Antibody edits at the helical face of a phage connector protein

The surface covered by the binder was largely helical, a patch of aromatic and aliphatic side chains bordered by glutamates and aspartates. It belonged to a phage gp6-like head-tail connector protein from Candidatus Saccharibacteria, and the binder was an antibody Fv. All structures and binding outcomes were computed, not measured.

Target sequence: MNREEKIIKAIHDGRDIADKILKVNTMMALQSLITEIETYSDFVNQEFGDLDEFSEDPLDKYSELTFYCYMALEEKTDHLEYYAEHPEEISQGVSNFLNYLDSRKWL

Starting design: VH: QVQLVESGPALVKPTQTLTLTCSFSGFSLLSKYIVFSWIRQPPGKALEWLALIDAKDDKSYSSSLKTRLTISKDTSKSQVVLTMTNMDPVDTATYYCARSYAYSPDRLSAFRLWGRGTLVTVSS VL: QPVLTQPPSASGTPGQRVTISCSGSSSNFGRLLISWYQQVPGTAPKLLIYGNSFRPSGVPDRFSGSKSATSASLAISGLQSEDEADYYCAAEDRSSSDPWVFGGGTKLTVL

Predicted complex (target, then binder):
Amino acid sequence: MNREEKIIKAIHDGRDIADKILKVNTMMALQSLITEIETYSDFVNQEFGDLDEFSEDPLDKYSELTFYCYMALEEKTDHLEYYAEHPEEISQGVSNFLNYLDSRKWL
Amino acid sequence: QVQLVESGPALVKPTQTLTLTCSFSGFSLLSKYIVFSWIRQPPGKALEWLALIDAKDDKSYSSSLKTRLTISKDTSKSQVVLTMTNMDPVDTATYYCARSYAYSPDRLSAFRLWGRGTLVTVSS
Amino acid sequence: QPVLTQPPSASGTPGQRVTISCSGSSSNFGRLLISWYQQVPGTAPKLLIYGNSFRPSGVPDRFSGSKSATSASLAISGLQSEDEADYYCAAEDRSSSDPWVFGGGTKLTVL
């Protein structure tokens, strides 16, 4: 998989996960999603370099995708009952993850 | 849903060993990533990180205090315990328990959850 | 772990924008994630900013964070009297012998 394909996959899979975090409203569904997030995290950690926002290597700017993904998951997990009762409300964690994804889709 | 409550003695004499307990409650699907830290703050002074223990019982200690600190966790009692030997009046501080997560080998999440703190006074 | 240096104090009047700096002593500072905490006297710290620039739920959008290779900043726009508190930056590096370090704190006074 070349560099561009890795970036496209990381952004695509990240956005798919963000949508799932937004929509999940049961503990069983959330537990299944955690496994999917772990697979995504393994991919990002294996294929991208360490974060350096000031590096000239563009792959050094994607390593924190997993951090923001897990922050979105953490907030959803902490407030699952609230979001189950307010299914159209976008959590700040999901919003932050989507904003980070958008900032990285352009090399 | 998850709460942290620190408990321990309000007063300790110099040279005694301090034992602090952080009781945690509530369910977390992220328990396999959970990291507990102890952080202290002398009156009018800065926050100082002391120790952490992760879900695998791996531990880290402040390099300046490591010979005096021991952290342990008993998940059956929902408790994290810190001991600090040879207490001195300069160790007078509010002691906090805080939670973060270790989602990857290289990162810890920020301290999103804090206990209210417990003041320990060390006085002769 | 770097030493994190904050100014010991800052001040502003209601409605002003103030910034609080957090400079790192290490060449590795650019790779660190910085978090910021607010502490009202007599209370536990509260997370304001994580991952250099992101707010958790419940933190007003007048709080913002930024980062360069050598420093981080917390900005508070539309300053309010309840913003009078102590502010701490923190850095983590799980591979370090000291995985966490806090800055010395900044006392913000609202005039």

Residues were numbered sequentially along each chain, with H: marking the heavy chain, L: the light chain and no prefix the target. Each variant was built on and compared with the template, the best design so far, initially the starting design.

The first variant carried glutamate in place of H:Ser31, alanine in place of H:Tyr101, phenylalanine in place of H:Tyr103 and threonine in place of H:Ser109, and was expected to reduce affinity. In CDR-H3, the threonine added contact with Phe67, but Glu74 lost both the ring of H:Tyr101 and the hydrogen bond from H:Tyr103. Together, those losses may have outweighed the gain.

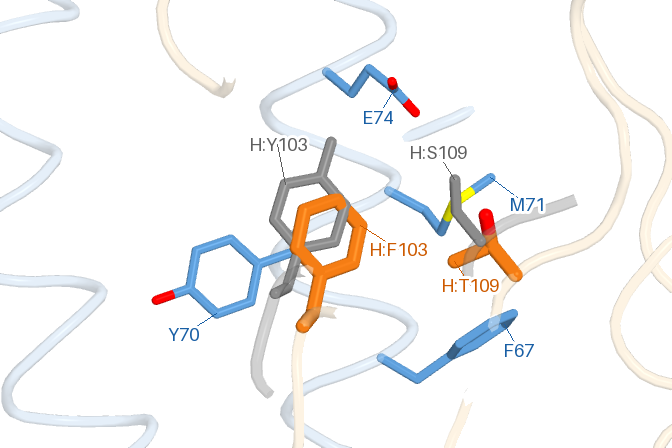
Phenylalanine in place of H:Tyr103 and threonine in place of H:Ser109 near Phe67, Met71 and Glu74, with old side chains gray, new ones orange and target residues blue. In every panel, a dashed line is a polar contact in that particular model; the description keeps to bonds found in a majority of the models.

Lower affinity was also expected with histidine in place of H:Leu30, lysine in place of H:Arg107, methionine in place of L:Tyr50 and tryptophan in place of L:Phe54. The tryptophan spread over more of the target, but the antibody shifted. The leucine's contacts with Ile34, Leu73, Glu74 and Thr77 disappeared, as did the arginine's salt bridge to Glu64.

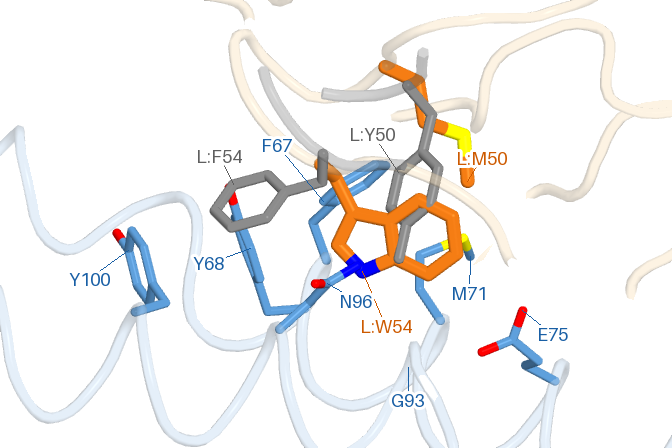
Tryptophan in place of L:Phe54 and methionine in place of L:Tyr50 near Phe67, Tyr68 and Met71.

Tyrosine in place of H:Leu30 and histidine in place of H:Lys32, both in CDR-H1, were expected to reduce affinity sharply. No reliable complex emerged, so it could only be inferred that the ring crowded the leucine's site or that the mostly neutral histidine could not replace the lysine's salt bridge to Glu38.

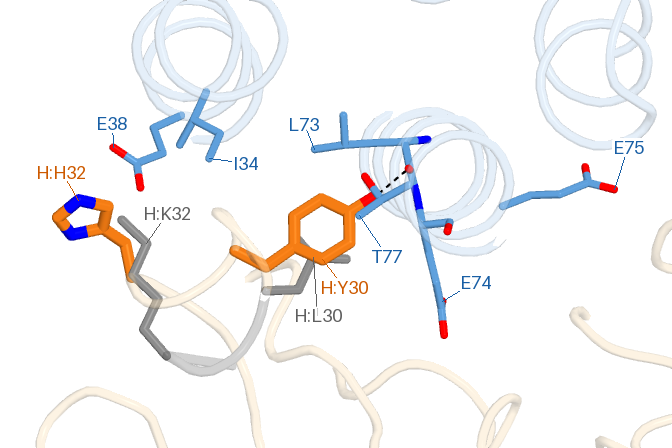
Tyrosine in place of H:Leu30 and histidine in place of H:Lys32, with Ile34, Glu38 and Leu73.

A variant with isoleucine in place of both H:Leu30 and H:Leu108 and asparagine in place of both L:Phe54 and L:Ser57 was expected to reduce affinity. L:Asn57 gained a hydrogen bond to Tyr83, but neither isoleucine held a lasting contact. H:Leu108 had only grazed Phe67, whereas H:Leu30 had been well seated, suggesting that shape mattered there as well as hydrophobicity.

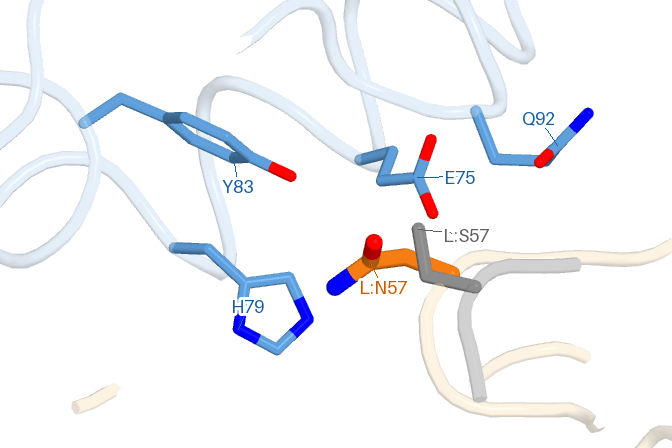
Asparagine in place of L:Ser57 near Glu75 and Tyr83.

With glycine in place of H:Ser100 and arginine in place of H:Tyr101, expected affinity fell steeply. The antibody could not be placed with confidence, leaving the cause uncertain. Glycine may have loosened CDR-H3, or arginine, despite its complementary charge, may have been a poor substitute for the ring against Glu74.

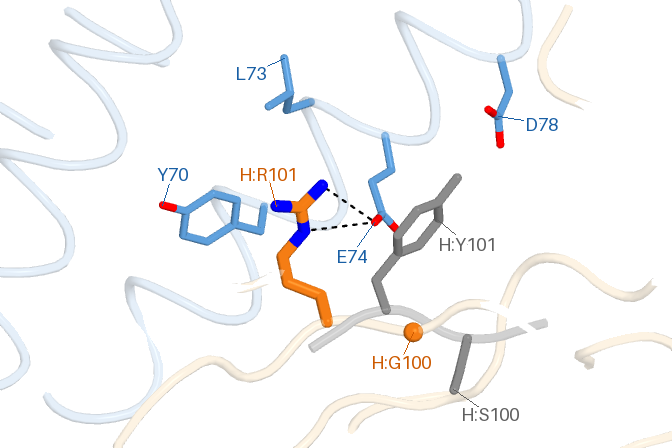
Arginine in place of H:Tyr101 and glycine in place of H:Ser100, with Tyr70, Glu74 and Asp78.

Tyrosine in place of both L:Arg31 and L:Ser57 left expected affinity about level, and the starting design remained the template. L:Tyr57 lay against Glu75, His79, Tyr82 and Tyr83, while CDR-L1 gave up the arginine's salt bridge to Asp52. The two effects may have cancelled.

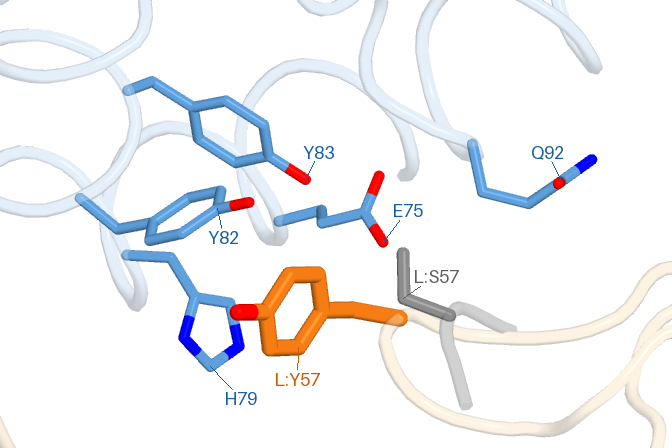
Tyrosine in place of L:Ser57 near Glu75, His79, Tyr82 and Tyr83.

Isoleucine in place of the framework residue L:Tyr50, with histidine in place of L:Ser57 in CDR-L2, was expected to enhance affinity, and both edits entered the template. The isoleucine still covered Phe67 and Met71, though it lost Tyr68 and a hydrogen bond to Asn96. The histidine kept the backbone hydrogen bond to Glu75, rested against Glu75, His79 and Tyr82, and hydrogen-bonded to Tyr83. A polar ring plausibly suited this partly aromatic site, although neither edit was tested alone.

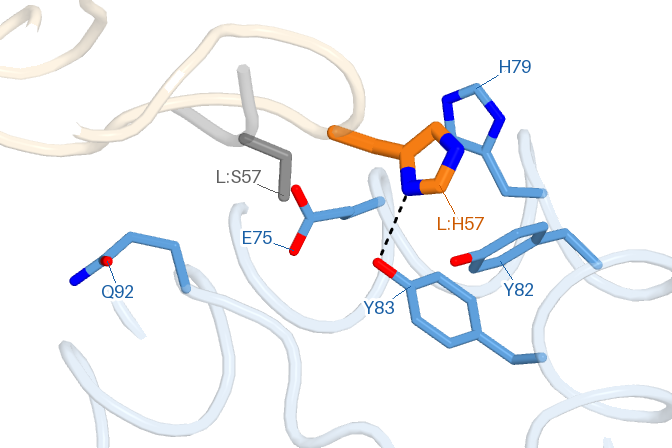
Histidine in place of L:Ser57 near Glu75, His79, Tyr82 and Tyr83.

On this template, histidine in place of H:Ser28 and glutamate in place of H:Ser104 made little difference to expected affinity and were not retained. The histidine only brushed Thr77. The glutamate, longer than the serine that had scarcely reached Asn45, hydrogen-bonded to Asn45 and Thr66 and lay against Tyr70. The cost of removing water from its charge may have offset these contacts.

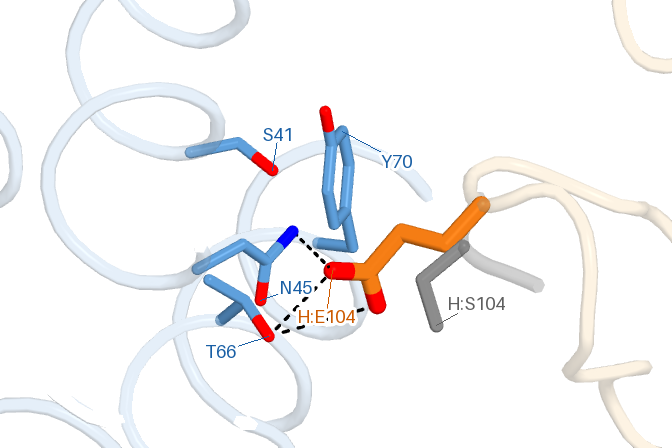
Glutamate in place of H:Ser104 near Asn45, Thr66 and Tyr70.

Expected affinity was likewise about unchanged by histidine in place of L:Arg31, tyrosine in place of L:Leu33, methionine in place of L:Gly51 and isoleucine in place of L:Ser53, so the template stood. The tyrosine reached Leu59 and Glu64, and the methionine covered Phe67 and Tyr68. However, the antibody moved and position L:31 traded Asp52 for Pro58, so the added bulk seemed mainly to rearrange the interface.

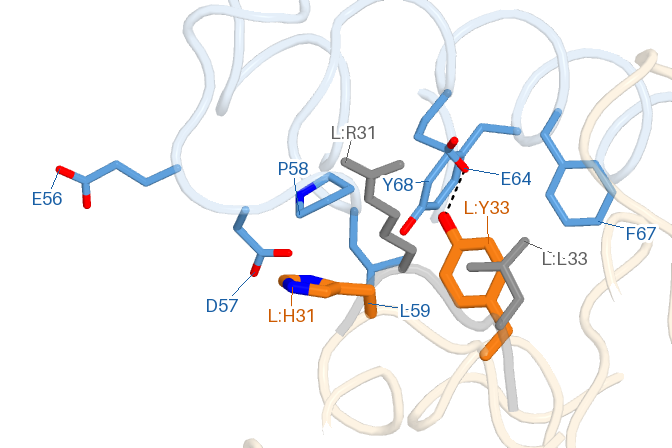
Tyrosine in place of L:Leu33 and histidine in place of L:Arg31 near Pro58, Leu59 and Glu64.

Arginine in place of H:Ser109, glutamate in place of L:Arg31, asparagine in place of L:Gly51 and methionine in place of L:Phe54 were expected to reduce affinity greatly. The new arginine paired with Glu64, but L:Glu31 brought a negative charge close to Asp52, and H:Arg99 lost its salt bridge to Asp78. Poorer charge matching was a likely contributor.

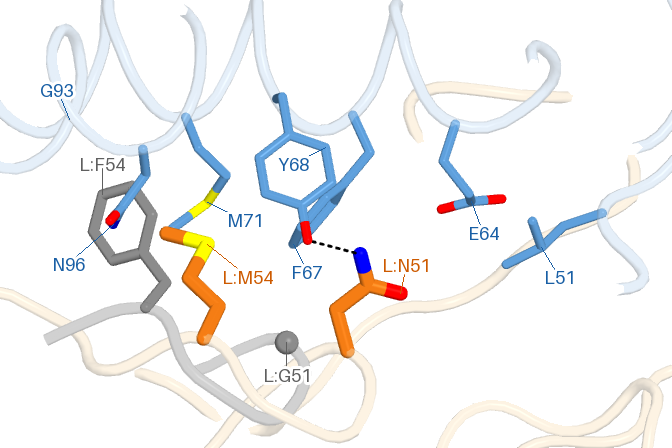
Methionine in place of L:Phe54 and asparagine in place of L:Gly51 near Phe67, Tyr68 and Asn96.

A large reduction in affinity was also expected from isoleucine in place of both H:Phe27 and L:Phe54, histidine in place of H:Arg99 and phenylalanine in place of L:Ile50. Position L:50 kept its partners, but H:27 let go of Met27, and L:54 exchanged Met71 and Gly93 for Tyr68. H:His99 merely grazed Glu74 and made no salt bridge to Asp78, again suggesting a role for positive charge.

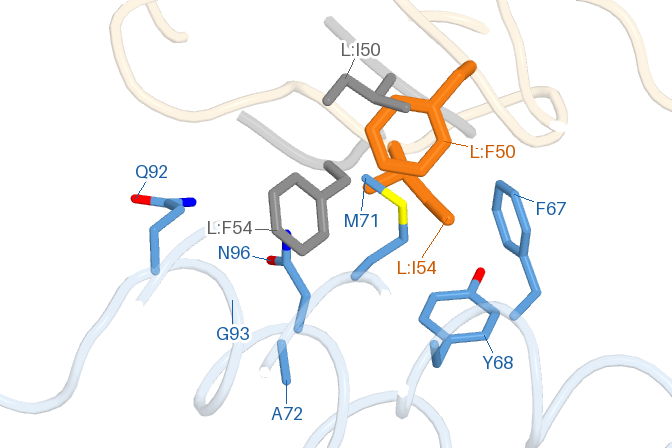
Isoleucine in place of L:Phe54 and phenylalanine in place of L:Ile50 near Phe67, Met71 and Gly93.

Phenylalanine in place of H:Tyr103, paired with isoleucine in place of L:Phe54, was expected to reduce affinity. H:Phe103 stayed on Tyr70 and Met71 but parted from Glu74, while L:Ile54 touched Tyr68 instead of Gly93. A branched side chain may have fitted there less well than a flat ring, but either edit could have been responsible.

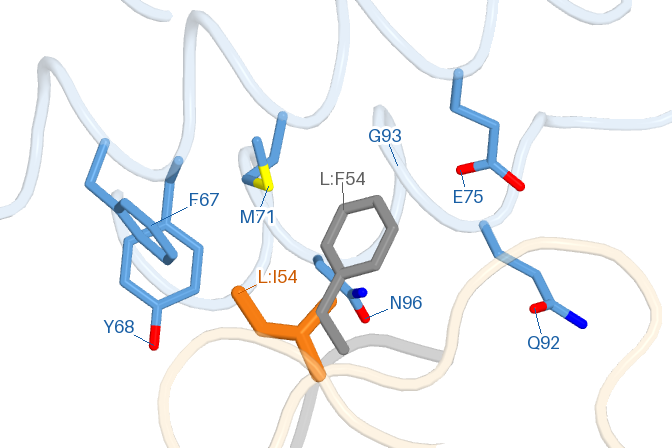
Isoleucine in place of L:Phe54 near Tyr68, Met71, Gly93 and Asn96.

Glycine in place of H:Tyr101, serine in place of H:Tyr103, methionine in place of L:Leu33 and tyrosine in place of L:Arg55 lowered expected affinity. Without their rings, the two CDR-H3 positions gave up Tyr70, Met71 and nearly all contact with Glu74, and L:His57 came away from Glu75. New contacts with Glu64, Phe67 and Asn96 apparently did not compensate.

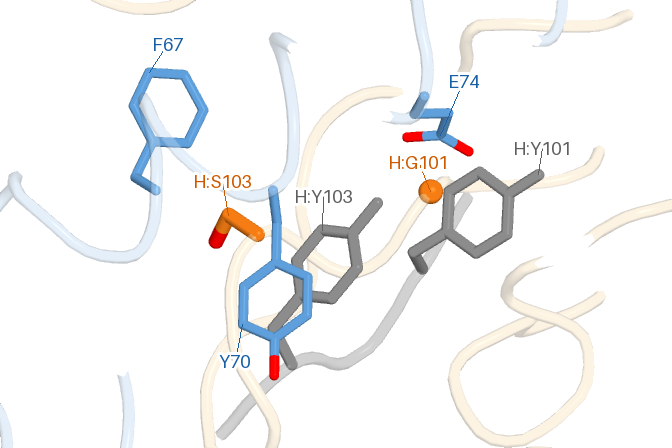
Serine in place of H:Tyr103 and glycine in place of H:Tyr101 near Phe67, Tyr70 and Glu74, with the old binder superimposed on the new pose.

Affinity was expected to drop markedly with arginine in place of H:Leu29, phenylalanine in place of H:Tyr103, glutamine in place of H:Arg112 and tyrosine in place of L:His57. The glutamine offered Glu74 a hydrogen bond instead of a salt bridge, and H:Phe103 no longer touched that residue. H:Arg29 lacked the leucine's hydrophobic contacts with the target's Leu30 and Ile34, and L:Tyr57 made neither of the histidine's hydrogen bonds. The losses were too scattered to single out one edit.

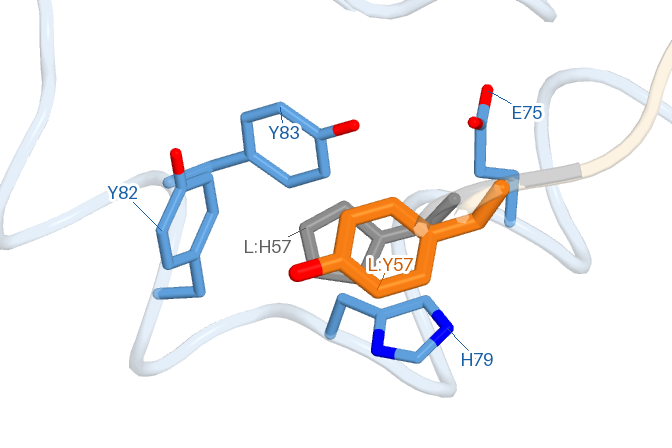
Tyrosine in place of L:His57 near Glu75, His79, Tyr82 and Tyr83.

Histidine in place of H:Ser28, phenylalanine in place of H:Tyr103, glutamate in place of H:Ser104 and aspartate in place of L:Ser53 were expected to enhance affinity, and all four joined the template. L:Asp53 hydrogen-bonded to Tyr68, which serine had hardly reached, and H:Glu104 again engaged Asn45, Thr66 and Tyr70. H:His28 had no stable partner. H:Phe103 lay against Tyr70, Met71 and Glu74, so the tyrosine hydroxyl appeared dispensable here. Since the histidine and glutamate together had earlier changed little, the gain presumably needed one or both of the other edits.

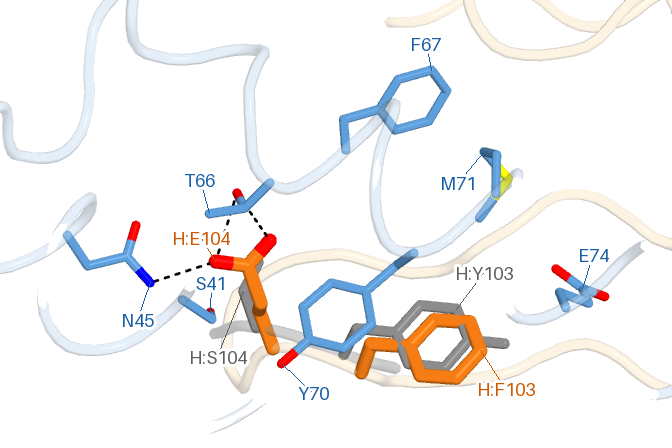
Phenylalanine in place of H:Tyr103 and glutamate in place of H:Ser104 near Asn45, Thr66, Tyr70 and Glu74.

Glycine in place of both H:Arg107 and L:Pro56 was expected to reduce affinity relative to the new template. The salt bridge to Glu64 vanished, and H:Phe103 slipped off Met71. The proline had only skimmed Glu75 and Gln92, so the missing charge seemed the likelier cause, although either glycine could have made its loop more mobile.

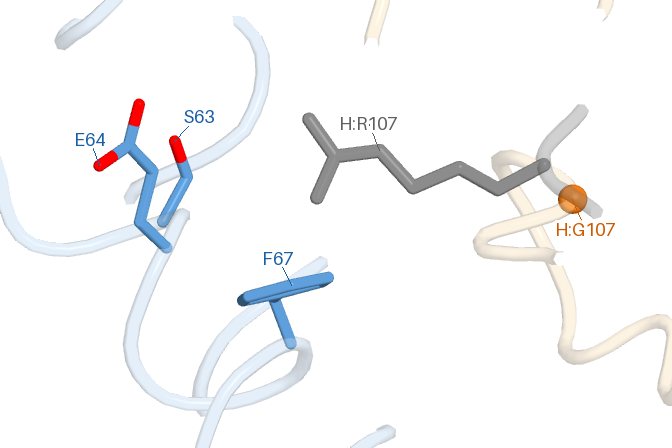
Glycine in place of H:Arg107 near Ser63, Glu64 and Phe67.

Restoring serine in place of H:Glu104, L:Asp53 and L:His57, and tyrosine in place of L:Ile50, was expected to reduce affinity. The hydrogen bonds to Asn45, Thr66 and Tyr68 were lost, along with the histidine's contacts with His79 and Tyr82. L:Tyr50 and L:Ser57 formed hydrogen bonds of their own, but the result supported the four template residues as a group.

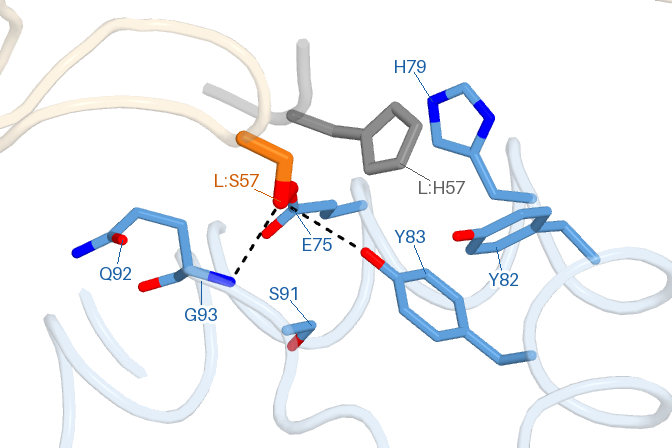
Serine in place of L:His57 near Glu75, His79, Tyr83 and Gln92.

The best design overall therefore carried six edits, giving H:His28, H:Phe103, H:Glu104, L:Ile50, L:Asp53 and L:His57. It was expected to have higher affinity than the starting design, and its interface was predicted with moderate confidence.

Final design: VH: QVQLVESGPALVKPTQTLTLTCSFSGFHLLSKYIVFSWIRQPPGKALEWLALIDAKDDKSYSSSLKTRLTISKDTSKSQVVLTMTNMDPVDTATYYCARSYAFEPDRLSAFRLWGRGTLVTVSS VL: QPVLTQPPSASGTPGQRVTISCSGSSSNFGRLLISWYQQVPGTAPKLLIIGNDFRPHGVPDRFSGSKSATSASLAISGLQSEDEADYYCAAEDRSSSDPWVFGGGTKLTVL

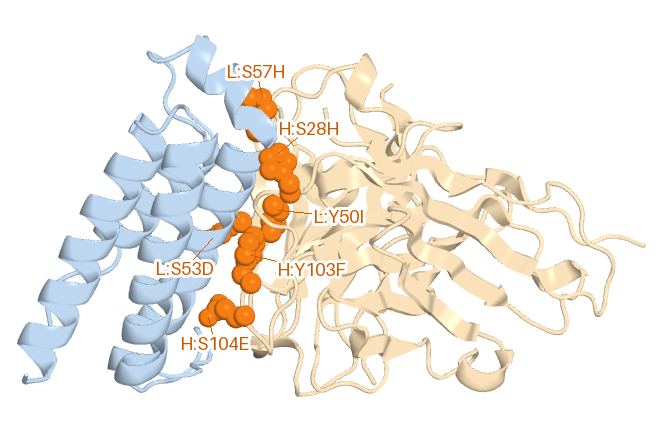
The whole final complex, with the target pale blue, the binder pale orange and side chains that differ from the start as orange spheres.

Taken together, the predictions favored a binder that covered the target's hydrophobic patch and met the surrounding acids with positive charge. The cover came from aromatic rings at H:101 and H:103 over Tyr70, Met71 and Glu74, isoleucine at L:50 on Phe67 and Met71, phenylalanine at L:54 among Tyr68, Met71, Gly93 and Asn96, and leucines at H:29 and H:30. The charge came from H:Lys32 at Glu38, H:Arg99 at Glu74 and Asp78, H:Arg112 at Glu74, H:Arg107 at Glu64 and L:Arg31 at Asp52. In combination, the predictions also favored histidine at L:57 beside His79, Tyr82 and Tyr83, and carboxylates at H:104 and L:53, where they faced neutral hydrogen-bond donors. They disfavored variants that put an acid beside Asp52, removed the heavy chain's salt bridges or CDR-H3 rings, or replaced H:Leu30 or L:Phe54. Because every variant combined edits, each preference at a single position remained an inference.